# Reviewing an antibody Fv against a Flavobacterium frigoris sensor protein

## The starting design and how it sits

The target is a putative two-component system sensor protein from Flavobacterium frigoris, and the sequence used may be one domain of it. Proteins of this kind help bacteria sense and respond to their surroundings.

Target sequence: MRYILYETDNKTVFLGKEINYIKNYIELQKLRLNNIENIFINIHGETRNKYMEPLLLISFIENAFKYGTDYKGVAYVKIKITITDAILDF

The binder is an antibody Fv, a heavy and a light variable domain, numbered here sequentially along each chain.

Starting design: VH: QVQLVQSGAEVRKPGASVTVSCKTSGYDFTDGLIVWVRQAPGQGLEWMGVIALFVGDTYFAQKFKGRVTLTRDTSTSTVFMELSSLRSDDTAIYYCARLNFLYDSSYGPRYSAFWGQGTLVTVSS VL: DIVMTQSPLSLPVTPGEAASISCRSSQSLLDSNGNNKLDWYLQKPGQSPQLLIYLASNRYTGVPHRFSGSGSGTEFTLKISRVEAEDVGVYYCMQLLNGITFGQGTKVEIK

The predicted pose of the binder on its target:
Amino acid sequence: MRYILYETDNKTVFLGKEINYIKNYIELQKLRLNNIENIFINIHGETRNKYMEPLLLISFIENAFKYGTDYKGVAYVKIKITITDAILDF
Amino acid sequence: QVQLVQSGAEVRKPGASVTVSCKTSGYDFTDGLIVWVRQAPGQGLEWMGVIALFVGDTYFAQKFKGRVTLTRDTSTSTVFMELSSLRSDDTAIYYCARLNFLYDSSYGPRYSAFWGQGTLVTVSS
Amino acid sequence: DIVMTQSPLSLPVTPGEAASISCRSSQSLLDSNGNNKLDWYLQKPGQSPQLLIYLASNRYTGVPHRFSGSGSGTEFTLKISRVEAEDVGVYYCMQLLNGITFGQGTKVEIK
């Protein structure tokens, strides 16, 4: 299956692509961490014909893991994304 | 059609390095994780490391930390695995694999796994 | 590291008979979403591994219905209801909850 992006001639990117990047980042973090019992990820909604500012969601996700992970590698991260707006929670 | 095509067999002496390439096609290169797995003759599968292609972040099995490097070239849709300071017990078939993980059943790509054909690396004195 | 232990390591079977392969993990493979992060692979002679079962019990696309996976937590089973000649090879369980670890493999062959 080929994933097709709208290129923007401005400041936005296709939302579906940003969501895929976030999924890949989260899966990598799960593999690294010593304890993932407190990591909760929930993503709902349709991405078709929706665009957003580049790197906005991934930046929030990266920060959530950076500041939600203690010195023992235990992460306290709760992420809920509903595709009408983005809700990020720790 | 998703394909992962690896570079050809290599022969090296102990102490050298080797690089195995894994060229992908049939999907968005930045979508997914690429893992590297090896199999010594007559042995089972052994994970070496993983790279997240969009961000370029890596994570390695403890056994291979300091000896393995994973990089990617987005312009050619290719992942590279370099193993340094080779020893004779590094003789193995090396595989790349593209894995997609389902973590939200309401959205996202389906669970899938595609493997390269393998690359034999022989380390002999 | 999470240790994966398979049994048996060798499984000679007669065509048409059932086969069962066990996989035990050193710790629970349930993630916070309730998914068992355990996949089953088959490596046929001379081939790359191929995915059979993902998340303990889901058949991958194109996998015959004679393959089924079950189990949760630390105990998992792959069953082949009626073994066929094309099913020979080495079966691996693989955990992906924390790092990636394979079981030792179970060699299935026709006797």
């Amino acid at each position: 299956m080929r994933y097709i992006l709208y290129e923007t001639d401005n400041k936005t990117v296709f939302l579906g692509k940003e969501i895929n990047y976030i999924k890949n980042y989260i899966e990598l973090q799960k593999l690294r961490l010593n304890n993932i019992e407190n990591i909760f990820i929930n993503i709902h909604g349709e991405t078709r014909n929706k665009y957003m500012e580049p790197l906005l969601l991934i930046s929030f996700i990266e920060n959530a893991f950076k500041y939600g992970t203690d010195y023992k590698g235990v992460a306290y991260v709760k992420i809920k994304i509903t595709i009408t707006d983005a809700i990020l929670d720790f | 059609q998703v394909q992962l095509v690896q570079s050809g067999a290599e022969v090296r002496k102990p102490g050298a390095s080797v690089t195995v390439s894994c060229k992908t096609s049939g999907y968005d290169f930045t979508d997914g994780l690429i893992v590297w797995v090896r199999q010594a003759p007559g042995q089972g599968l052994e994970w070496m490391g993983v790279i997240a292609l969009f961000v370029g972040d890596t994570y390695f099995a403890q056994k291979f930390k300091g000896r393995v490097t994973l990089t990617r070239d987005t312009s050619t849709s290719t992942v590279f695995m370099e193993l340094s300071s080779l020893r004779s017990d590094d003789t193995a078939i090396y595989y790349c694999a593209r894995l997609n993980f389902l973590y939200d059943s309401s959205y996202g790509p389906r669970y899938s796994a595609f493997w390269g054909q393998g690359t034999l690396v022989t380390v002999s004195s | 590291d999470i240790v994966m232990t398979q049994s048996p390591l060798s499984l000679p079977v007669t065509p048409g008979e059932a086969a069962s392969i066990s996989c035990r993990s050193s710790q629970s493979l349930l993630d916070s979403n309730g998914n068992n992060k355990l996949d089953w692979y088959l490596q046929k002679p001379g081939q790359s591994p191929q995915l059979l079962i993902y998340l303990a019990s889901n058949r991958y696309t194109g996998v015959p219905h004679r393959f089924s996976g079950s189990g949760s937590g630390t105990e998992f089973t792959l069953k082949i209801s009626r073994v066929e000649a094309e099913d020979v090879g080495v079966y691996y369980c693989m955990q992906l909850l924390n790092g990636i670890t394979f079981g030792q493999g179970t060699k299935v062959e026709i006797k």

Structures and outcomes alike are computed: each effect is a prediction model's reading of the modelled interface, and no experiment has confirmed any of them.

In the starting model, the heavy chain lay along the target's helical stretch. Heavy Thr30 and Gly32 hydrogen-bonded to target Tyr21 and Asn24, Phe54 and Tyr59 covered Tyr21, Leu31 and Arg32, and Tyr103 reached towards strand residues Ile41 and Ile43. The light chain held the helix end and the loop after it. Its Lys37 paired with target Glu27, Leu97 touched Ile36, and Ser32, Asn98 and Gly99 hydrogen-bonded to the target's backbone. This design was the first reference.

## CDR-H1 and CDR-L3 at the two ends of the helix

The first candidate carried heavy Leu33 to Ser, in CDR-H1. It underperformed the reference in silico and was set aside. Leu33 had rested against target Asn24, whereas the model could not place Ser33 with any confidence. A likely reason is lost bulk, since serine is smaller and more polar and fills less space beside the helix.

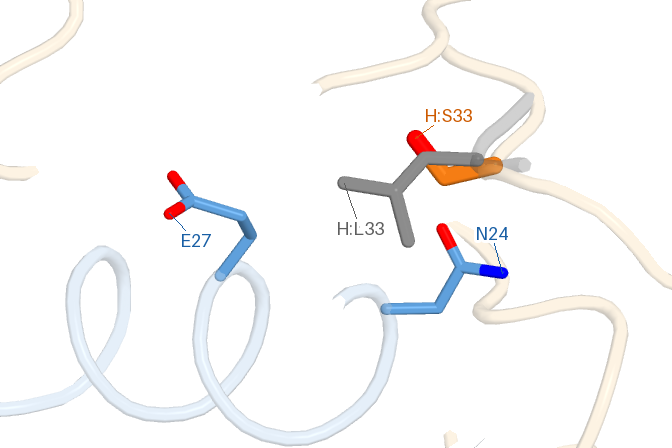
Heavy Leu33 to Ser near target Asn24 and Glu27, with the old side chain in gray, the new one in orange and the target's residues in blue. Dashes in these pictures mark polar contacts in a single prediction; some don't hold up in repeat predictions, and the text doesn't count them.

The next candidate carried light Asn98 to Gly, in CDR-L3. In silico it ran level with the reference, which stayed as it was. Asn98 had hydrogen-bonded through its side chain to the backbone of target Leu33. Glycine has no side chain to do this, and Gly98 only grazed target Leu31. Light Asn33 meanwhile gained a hydrogen bond to the backbone of target Ile41, which may have made up for the loss.

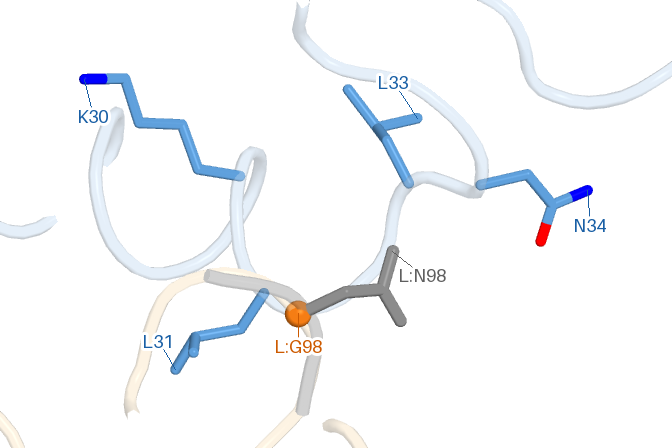
Light Asn98 to Gly beside target Lys30, Leu31, Leu33 and Asn34.

## CDR-H3 and CDR-H2 over the helical face

Heavy Tyr103 to Gln, in CDR-H3, came next. This candidate neither outperformed nor underperformed the reference in silico, and the reference was retained. Tyr103 had covered target Lys23, Ile41 and Ile43, while Gln103 held no lasting contact and the whole pose shifted. Light Ser32 lost its hydrogen bond to the backbone of target Ile39. In exchange, heavy Asp31 hydrogen-bonded to target Asn24, Leu102 met Lys23 and Tyr107 met Phe14. These new contacts perhaps offset the lost ones.

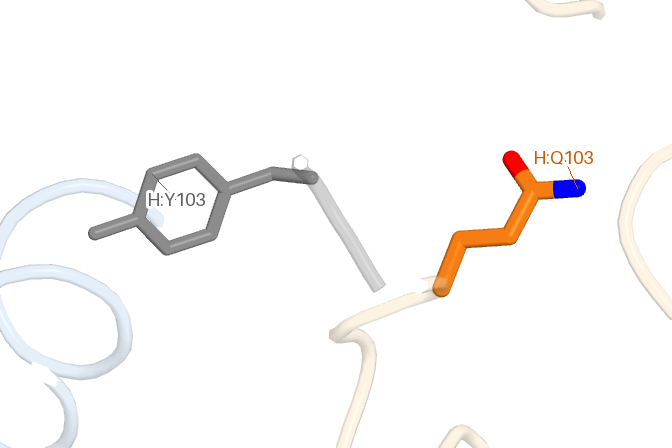
Heavy Tyr103 to Gln, with the old binder laid onto the new pose and no target residue close enough to be drawn.

Another candidate carried heavy Tyr59 to Thr, in CDR-H2. Its in silico result matched the reference, so nothing was carried forward. Tyr59 had lain against target Leu31 and Arg32, and the smaller Thr59 kept only Arg32. Light Ile100 took up contact with Leu31, so that leucine was probably still covered by a greasy side chain.

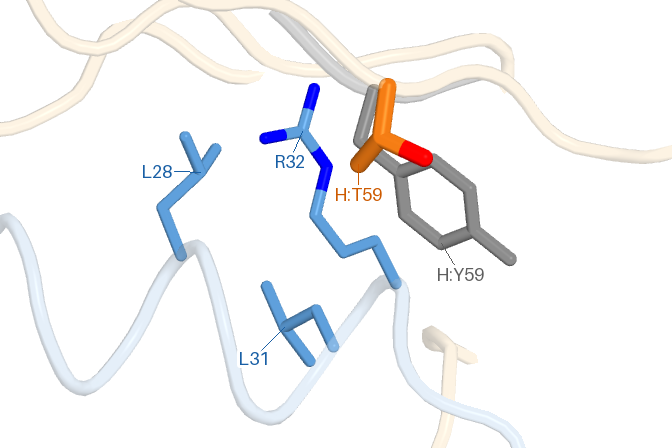
Heavy Tyr59 to Thr near target Leu28, Leu31 and Arg32.

## CDR-H2 and CDR-L1 on either side of the helix

The following candidate paired heavy Tyr59 to Leu, in CDR-H2, with light Ser32 to Gly, in CDR-L1. Together they outperformed the reference in silico, and both were carried forward. Leu59 touched target Leu28 as well as Leu31 and Arg32, a plausible match of one hydrophobic side chain to others. Gly32 gave up the serine's hydrogen bond to the backbone of Ile39 and its contact with Phe40, keeping only light touches from Ile36 to Phe40. Light Asn33 gained a hydrogen bond to the backbone of Ile41. The pair cannot be separated, so neither mutation earns the credit alone.

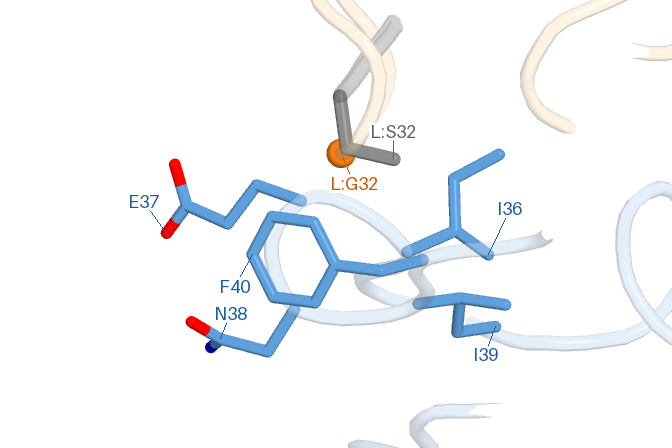
Light Ser32 to Gly beside target Ile36, Glu37, Asn38, Ile39 and Phe40.

Two more mutations were then tested together: heavy Ala52 to Leu, in CDR-H2, and light Asn33 to Asp, in CDR-L1. This candidate also outperformed the reference in silico and replaced it. Ala52 had only grazed target Leu28, while Leu52 reached Asn24, Tyr25 and Leu28. Asp33 kept the hydrogen bond to the backbone of Ile41 and added contact with that residue's side of the strand. The extra hydrophobic surface at heavy 52 may have helped, but the shares of the two mutations are unknown.

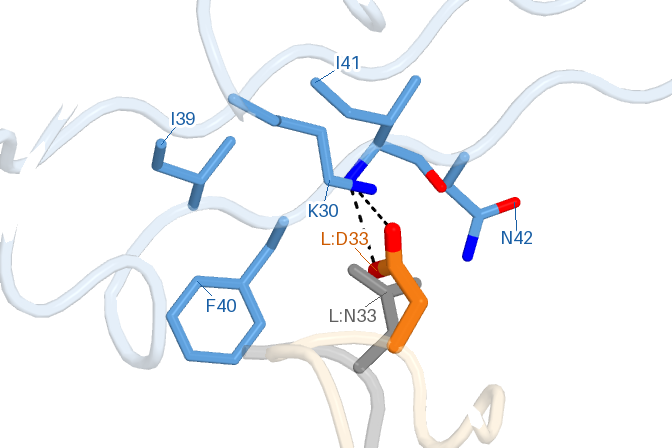
Light Asn33 to Asp near target Lys30, Ile39, Phe40, Ile41 and Asn42.

## CDR-H3, CDR-H2 and CDR-L1 around the helix

In the new reference, heavy Tyr103 was better seated. It lay against target Ile19, Ile43 and Thr47, its side chain hydrogen-bonded to the backbone of Gly45, and its own backbone hydrogen-bonded to Asn20. The next candidate combined heavy Tyr103 to Asn with light Gly99 to Pro, in CDR-L3. It underperformed in silico, and the reference stood. Asn103 kept Ile19 and gained a hydrogen bond to Lys23, but lost the other contacts. Pro99 lost the backbone-to-backbone hydrogen bond with target Leu31, and heavy Ser105 lost its hydrogen bond to Glu46. Asparagine's lack of an aromatic ring may have contributed, though the two mutations were never separated.

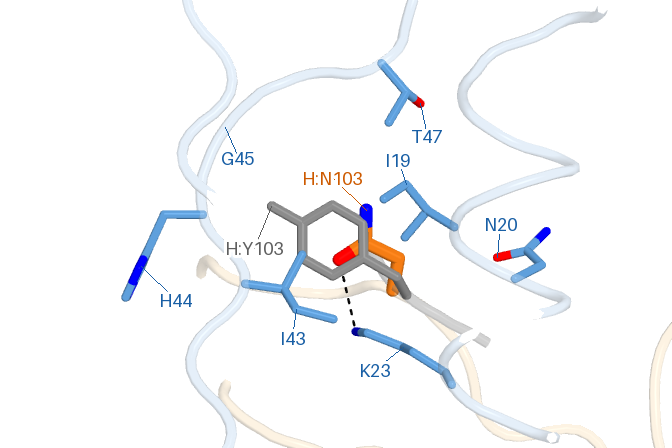
Heavy Tyr103 to Asn among target Ile19, Asn20, Lys23, Ile43, His44, Gly45 and Thr47.

Heavy Phe54 to His, in CDR-H2, followed. No real difference from the reference appeared in silico, and the mutation was not adopted. Phe54 had touched target Tyr21, Leu55 and Ile58, and His54 kept only Tyr21. Heavy Leu52 now reached Tyr21 too, while heavy Thr30 lost its hydrogen bond there. Histidine is also aromatic, which may be why the contact with Tyr21 survived.

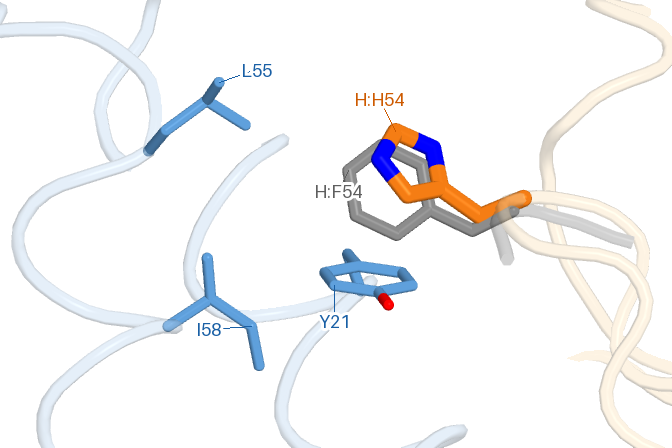
Heavy Phe54 to His beside target Tyr21, Leu55 and Ile58.

A light-chain candidate changed two charged positions in CDR-L1, Asp31 to Glu and Lys37 to His. It underperformed the reference in silico and went no further. Asp31 had formed a salt bridge with target Lys30, and Glu31 kept it but came close to the like-charged Glu27. Lys37 had formed a salt bridge with Glu27, which His37 merely brushed. Light Asp33 also lost its hydrogen bond to the backbone of Ile41. Weaker charge pairing around Glu27 is a reasonable suspect, but the pair hides which mutation mattered more.

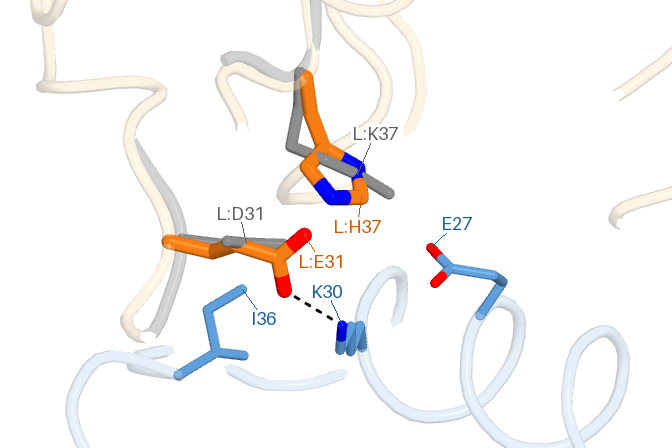
Light Asp31 to Glu and Lys37 to His near target Glu27, Lys30 and Ile36.

## CDR-H3 and CDR-L3 on the strand and the loop

Next, heavy Tyr103 to Pro was tried alone. The candidate underperformed in silico, leaving the reference in place. Pro103 held no lasting contact with the target, so everything Tyr103 had made was gone. Nearby, heavy Asn100 and Phe101 lost their contacts with target Asn24, while Asp31 gained a hydrogen bond to Asn20 and Leu102 met Lys23. Proline has neither an aromatic ring nor a polar group on its side chain, so it probably could not stand in for tyrosine.

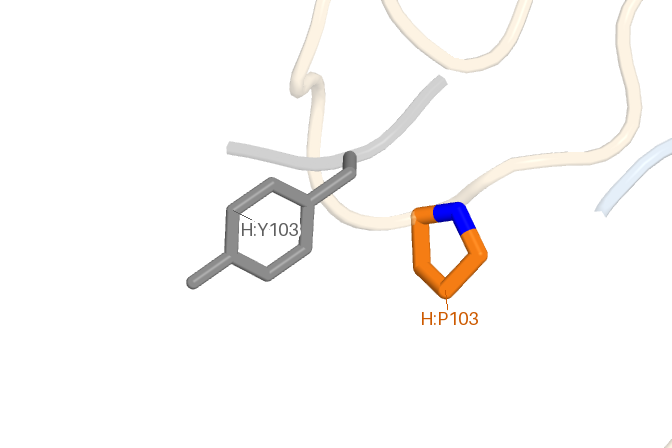
Heavy Tyr103 to Pro, with the old binder laid onto the new pose and no target residue close enough to be drawn.

Light Leu97 to Tyr, in CDR-L3, was also tested alone. It outperformed the reference in silico and became part of it. Leu97 had only rested against target Ile36. Tyr97 kept that contact and added a side-chain hydrogen bond to the residue's backbone. Light Gly32 also paired with Ile36, backbone to backbone, and Asp31 touched it. Heavy Asp57 lost its salt bridge with target Arg32 and its contact with Leu28. Tyrosine's mix of aromatic surface and a polar hydroxyl probably suits this exposed loop.

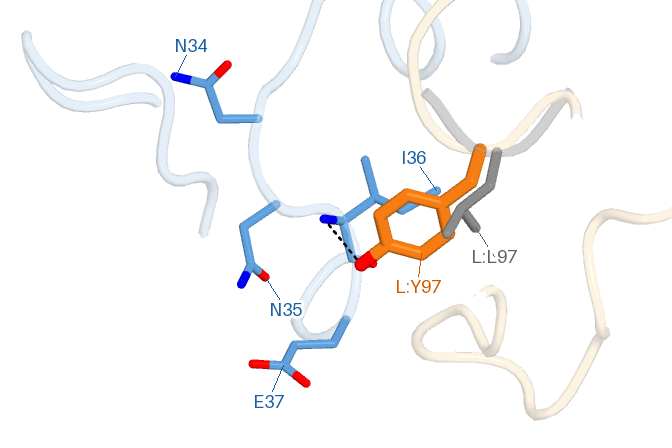
Light Leu97 to Tyr beside target Asn34, Asn35, Ile36 and Glu37.

The next candidate joined heavy Tyr103 to His with light Tyr97 to Leu, the latter a return to the starting residue. It underperformed the reference in silico by a wide margin and was dropped. The pose shifted. His103 held no lasting contact, and Leu97 only skimmed Lys30, Leu31 and Ile36. Heavy Asp31, Asn100 and Phe101 lost polar contacts with the helix, though Asp57 regained its salt bridge with Arg32. Losing two tyrosines that each combined ring contact with hydrogen bonding may explain the size of the drop, but not how it divides between them.

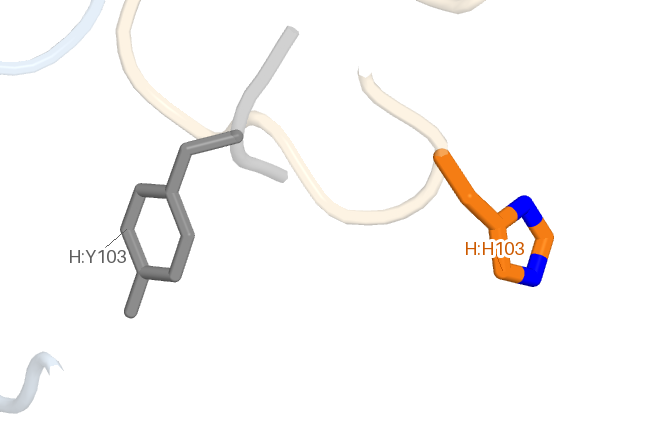
Heavy Tyr103 to His, with the old binder laid onto the new pose and no target residue close enough to be drawn.

## CDR-H2 and CDR-H3 along the heavy chain

Heavy Val55 to Thr, in CDR-H2, and heavy Tyr103 to Leu, in CDR-H3, were tested as a pair. In silico they came out even with the reference, which was kept. Val55 had only grazed target Tyr21, and Thr55 did no more. Leu103 lost the tyrosine's hydrogen bonds but stayed against Ile19 and Ile43. That remaining hydrophobic contact perhaps limited the damage.

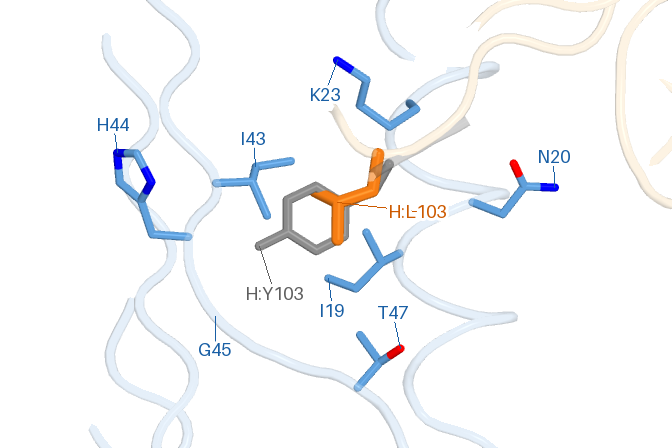
Heavy Tyr103 to Leu among target Ile19, Asn20, Lys23, Ile43, His44, Gly45 and Thr47.

A further heavy-chain pair was Leu59 to Val, in CDR-H2, with Asn100 to Tyr, in CDR-H3. Again the in silico result was on a par with the reference, and neither mutation was carried forward. Val59 kept target Leu28 and Arg32 but lost Leu31, as expected of a shorter side chain. Tyr100 exchanged a hydrogen bond to Asn24 for one to Asn20 and touched both residues. Heavy Leu33, Val50 and Asp57 gathered around Leu28, while light Asn98 lost a hydrogen bond to the backbone of Leu31.

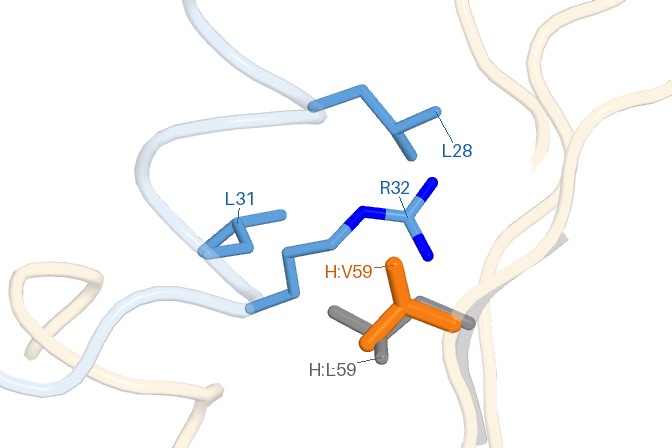
Heavy Leu59 to Val near target Leu28, Leu31 and Arg32.

## Both chains across the helix and the loop

One candidate restored two starting residues, with heavy Leu52 to Ala and light Gly32 to Ser. It underperformed the reference in silico and was rejected. Ala52 fell back to grazing target Leu28. Ser32 regained its hydrogen bond to the backbone of Ile39, but the backbone pairing with Ile36 went, as did the hydrogen bond from light Tyr97 to Ile36. The smaller side chain at heavy 52 probably cost hydrophobic contact, though the share of each mutation stays open.

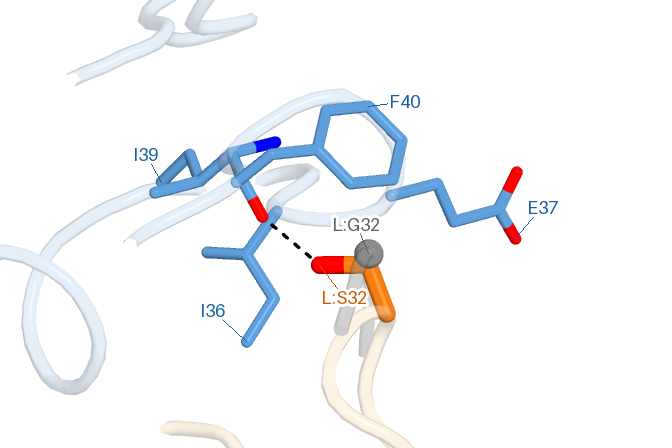
Light Gly32 to Ser beside target Ile36, Glu37, Ile39 and Phe40.

Heavy Phe101 to Leu, in CDR-H3, was then combined with light Gly99 to Ser, in CDR-L3. This candidate underperformed in silico as well, and the reference was unchanged. Phe101 had covered target Lys23, Asn24 and Glu27, with a hydrogen bond from its backbone to Asn24, whereas Leu101 kept only Glu27. Ser99 preserved the backbone pairing with Leu31. Heavy Asp31 lost its salt bridge with Lys17, and Asn100 its hydrogen bond to Asn24. The contacts point towards the smaller, non-aromatic side chain at 101, without proving it.

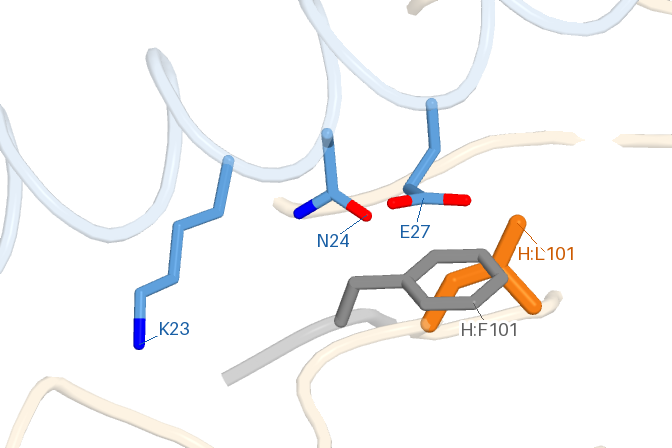
Heavy Phe101 to Leu near target Lys23, Asn24 and Glu27.

Heavy Phe54 to Leu, in CDR-H2, and heavy Leu99 to Glu, in CDR-H3, formed another pair. They underperformed the reference in silico, and neither was adopted. Leu54 still lay against target Tyr21, and residue 99 grazed Asn24 both before and after. The contacts therefore do not explain the result.

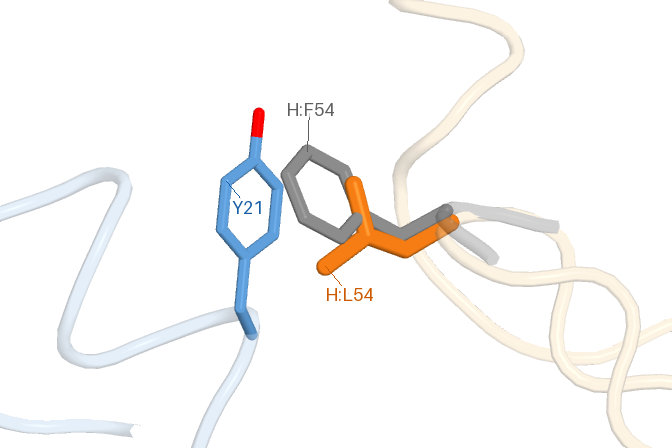
Heavy Phe54 to Leu beside target Tyr21.

## The final design

The best design overall was the candidate that brought in light Tyr97. It differs from the start by heavy Ala52 to Leu and Tyr59 to Leu, and by light Ser32 to Gly, Asn33 to Asp and Leu97 to Tyr. It outperformed the starting design in silico by a wide margin, though the model was only moderately confident in its interface.

Final design: VH: QVQLVQSGAEVRKPGASVTVSCKTSGYDFTDGLIVWVRQAPGQGLEWMGVILLFVGDTLFAQKFKGRVTLTRDTSTSTVFMELSSLRSDDTAIYYCARLNFLYDSSYGPRYSAFWGQGTLVTVSS VL: DIVMTQSPLSLPVTPGEAASISCRSSQSLLDGDGNNKLDWYLQKPGQSPQLLIYLASNRYTGVPHRFSGSGSGTEFTLKISRVEAEDVGVYYCMQLYNGITFGQGTKVEIK

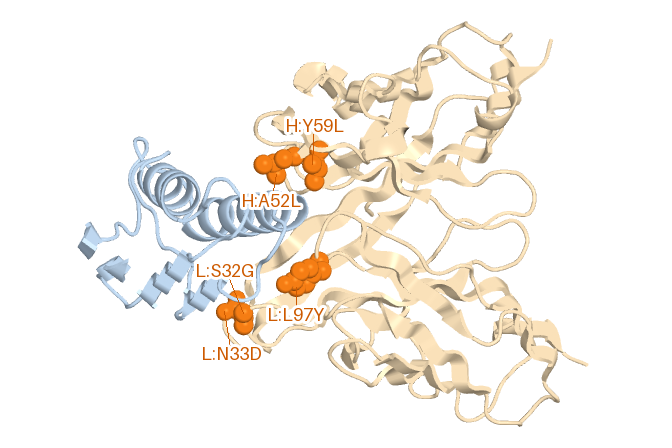
The whole final complex, with the target in pale blue, the binder in pale orange and the side chains that differ from the start as orange spheres.

## What this target wants from a binder

The predictions favor a heavy chain that lays hydrophobic and aromatic side chains along the helix. Leucine at heavy 52 is supported by gaining it and by losing it, but each time alongside another mutation. Heavy 59 looks forgiving: leucine arrived in a winning pair, while threonine and valine gave level results. Heavy 54 tolerated histidine, and leucine there fared worse only in company with Glu99. Phenylalanine at heavy 101 is the safer choice, again on paired evidence.

Heavy 103 is best left as tyrosine, which reaches Ile19, Ile43 and the backbone of Gly45. Proline failed there alone, and asparagine and histidine failed in pairs. Leucine held level in a pair, as did glutamine alone, though glutamine was tried only in the starting design.

On the light chain, tyrosine at 97 has the clearest support, because it was tested alone and meets both the side chain and the backbone of Ile36. Glycine at 32 and aspartate at 33 came in with winning pairs, so their own worth is less certain. Asp31 and Lys37 complement target Lys30 and Glu27, and the predictions advise against changing both together. Gly99 is best kept, although its substitutions were never isolated, while Asn98 seemed dispensable in the starting design.

What to avoid, on this evidence, is shrinking heavy Leu33, putting proline at heavy 103, or giving up the tyrosines at heavy 103 and light 97 together.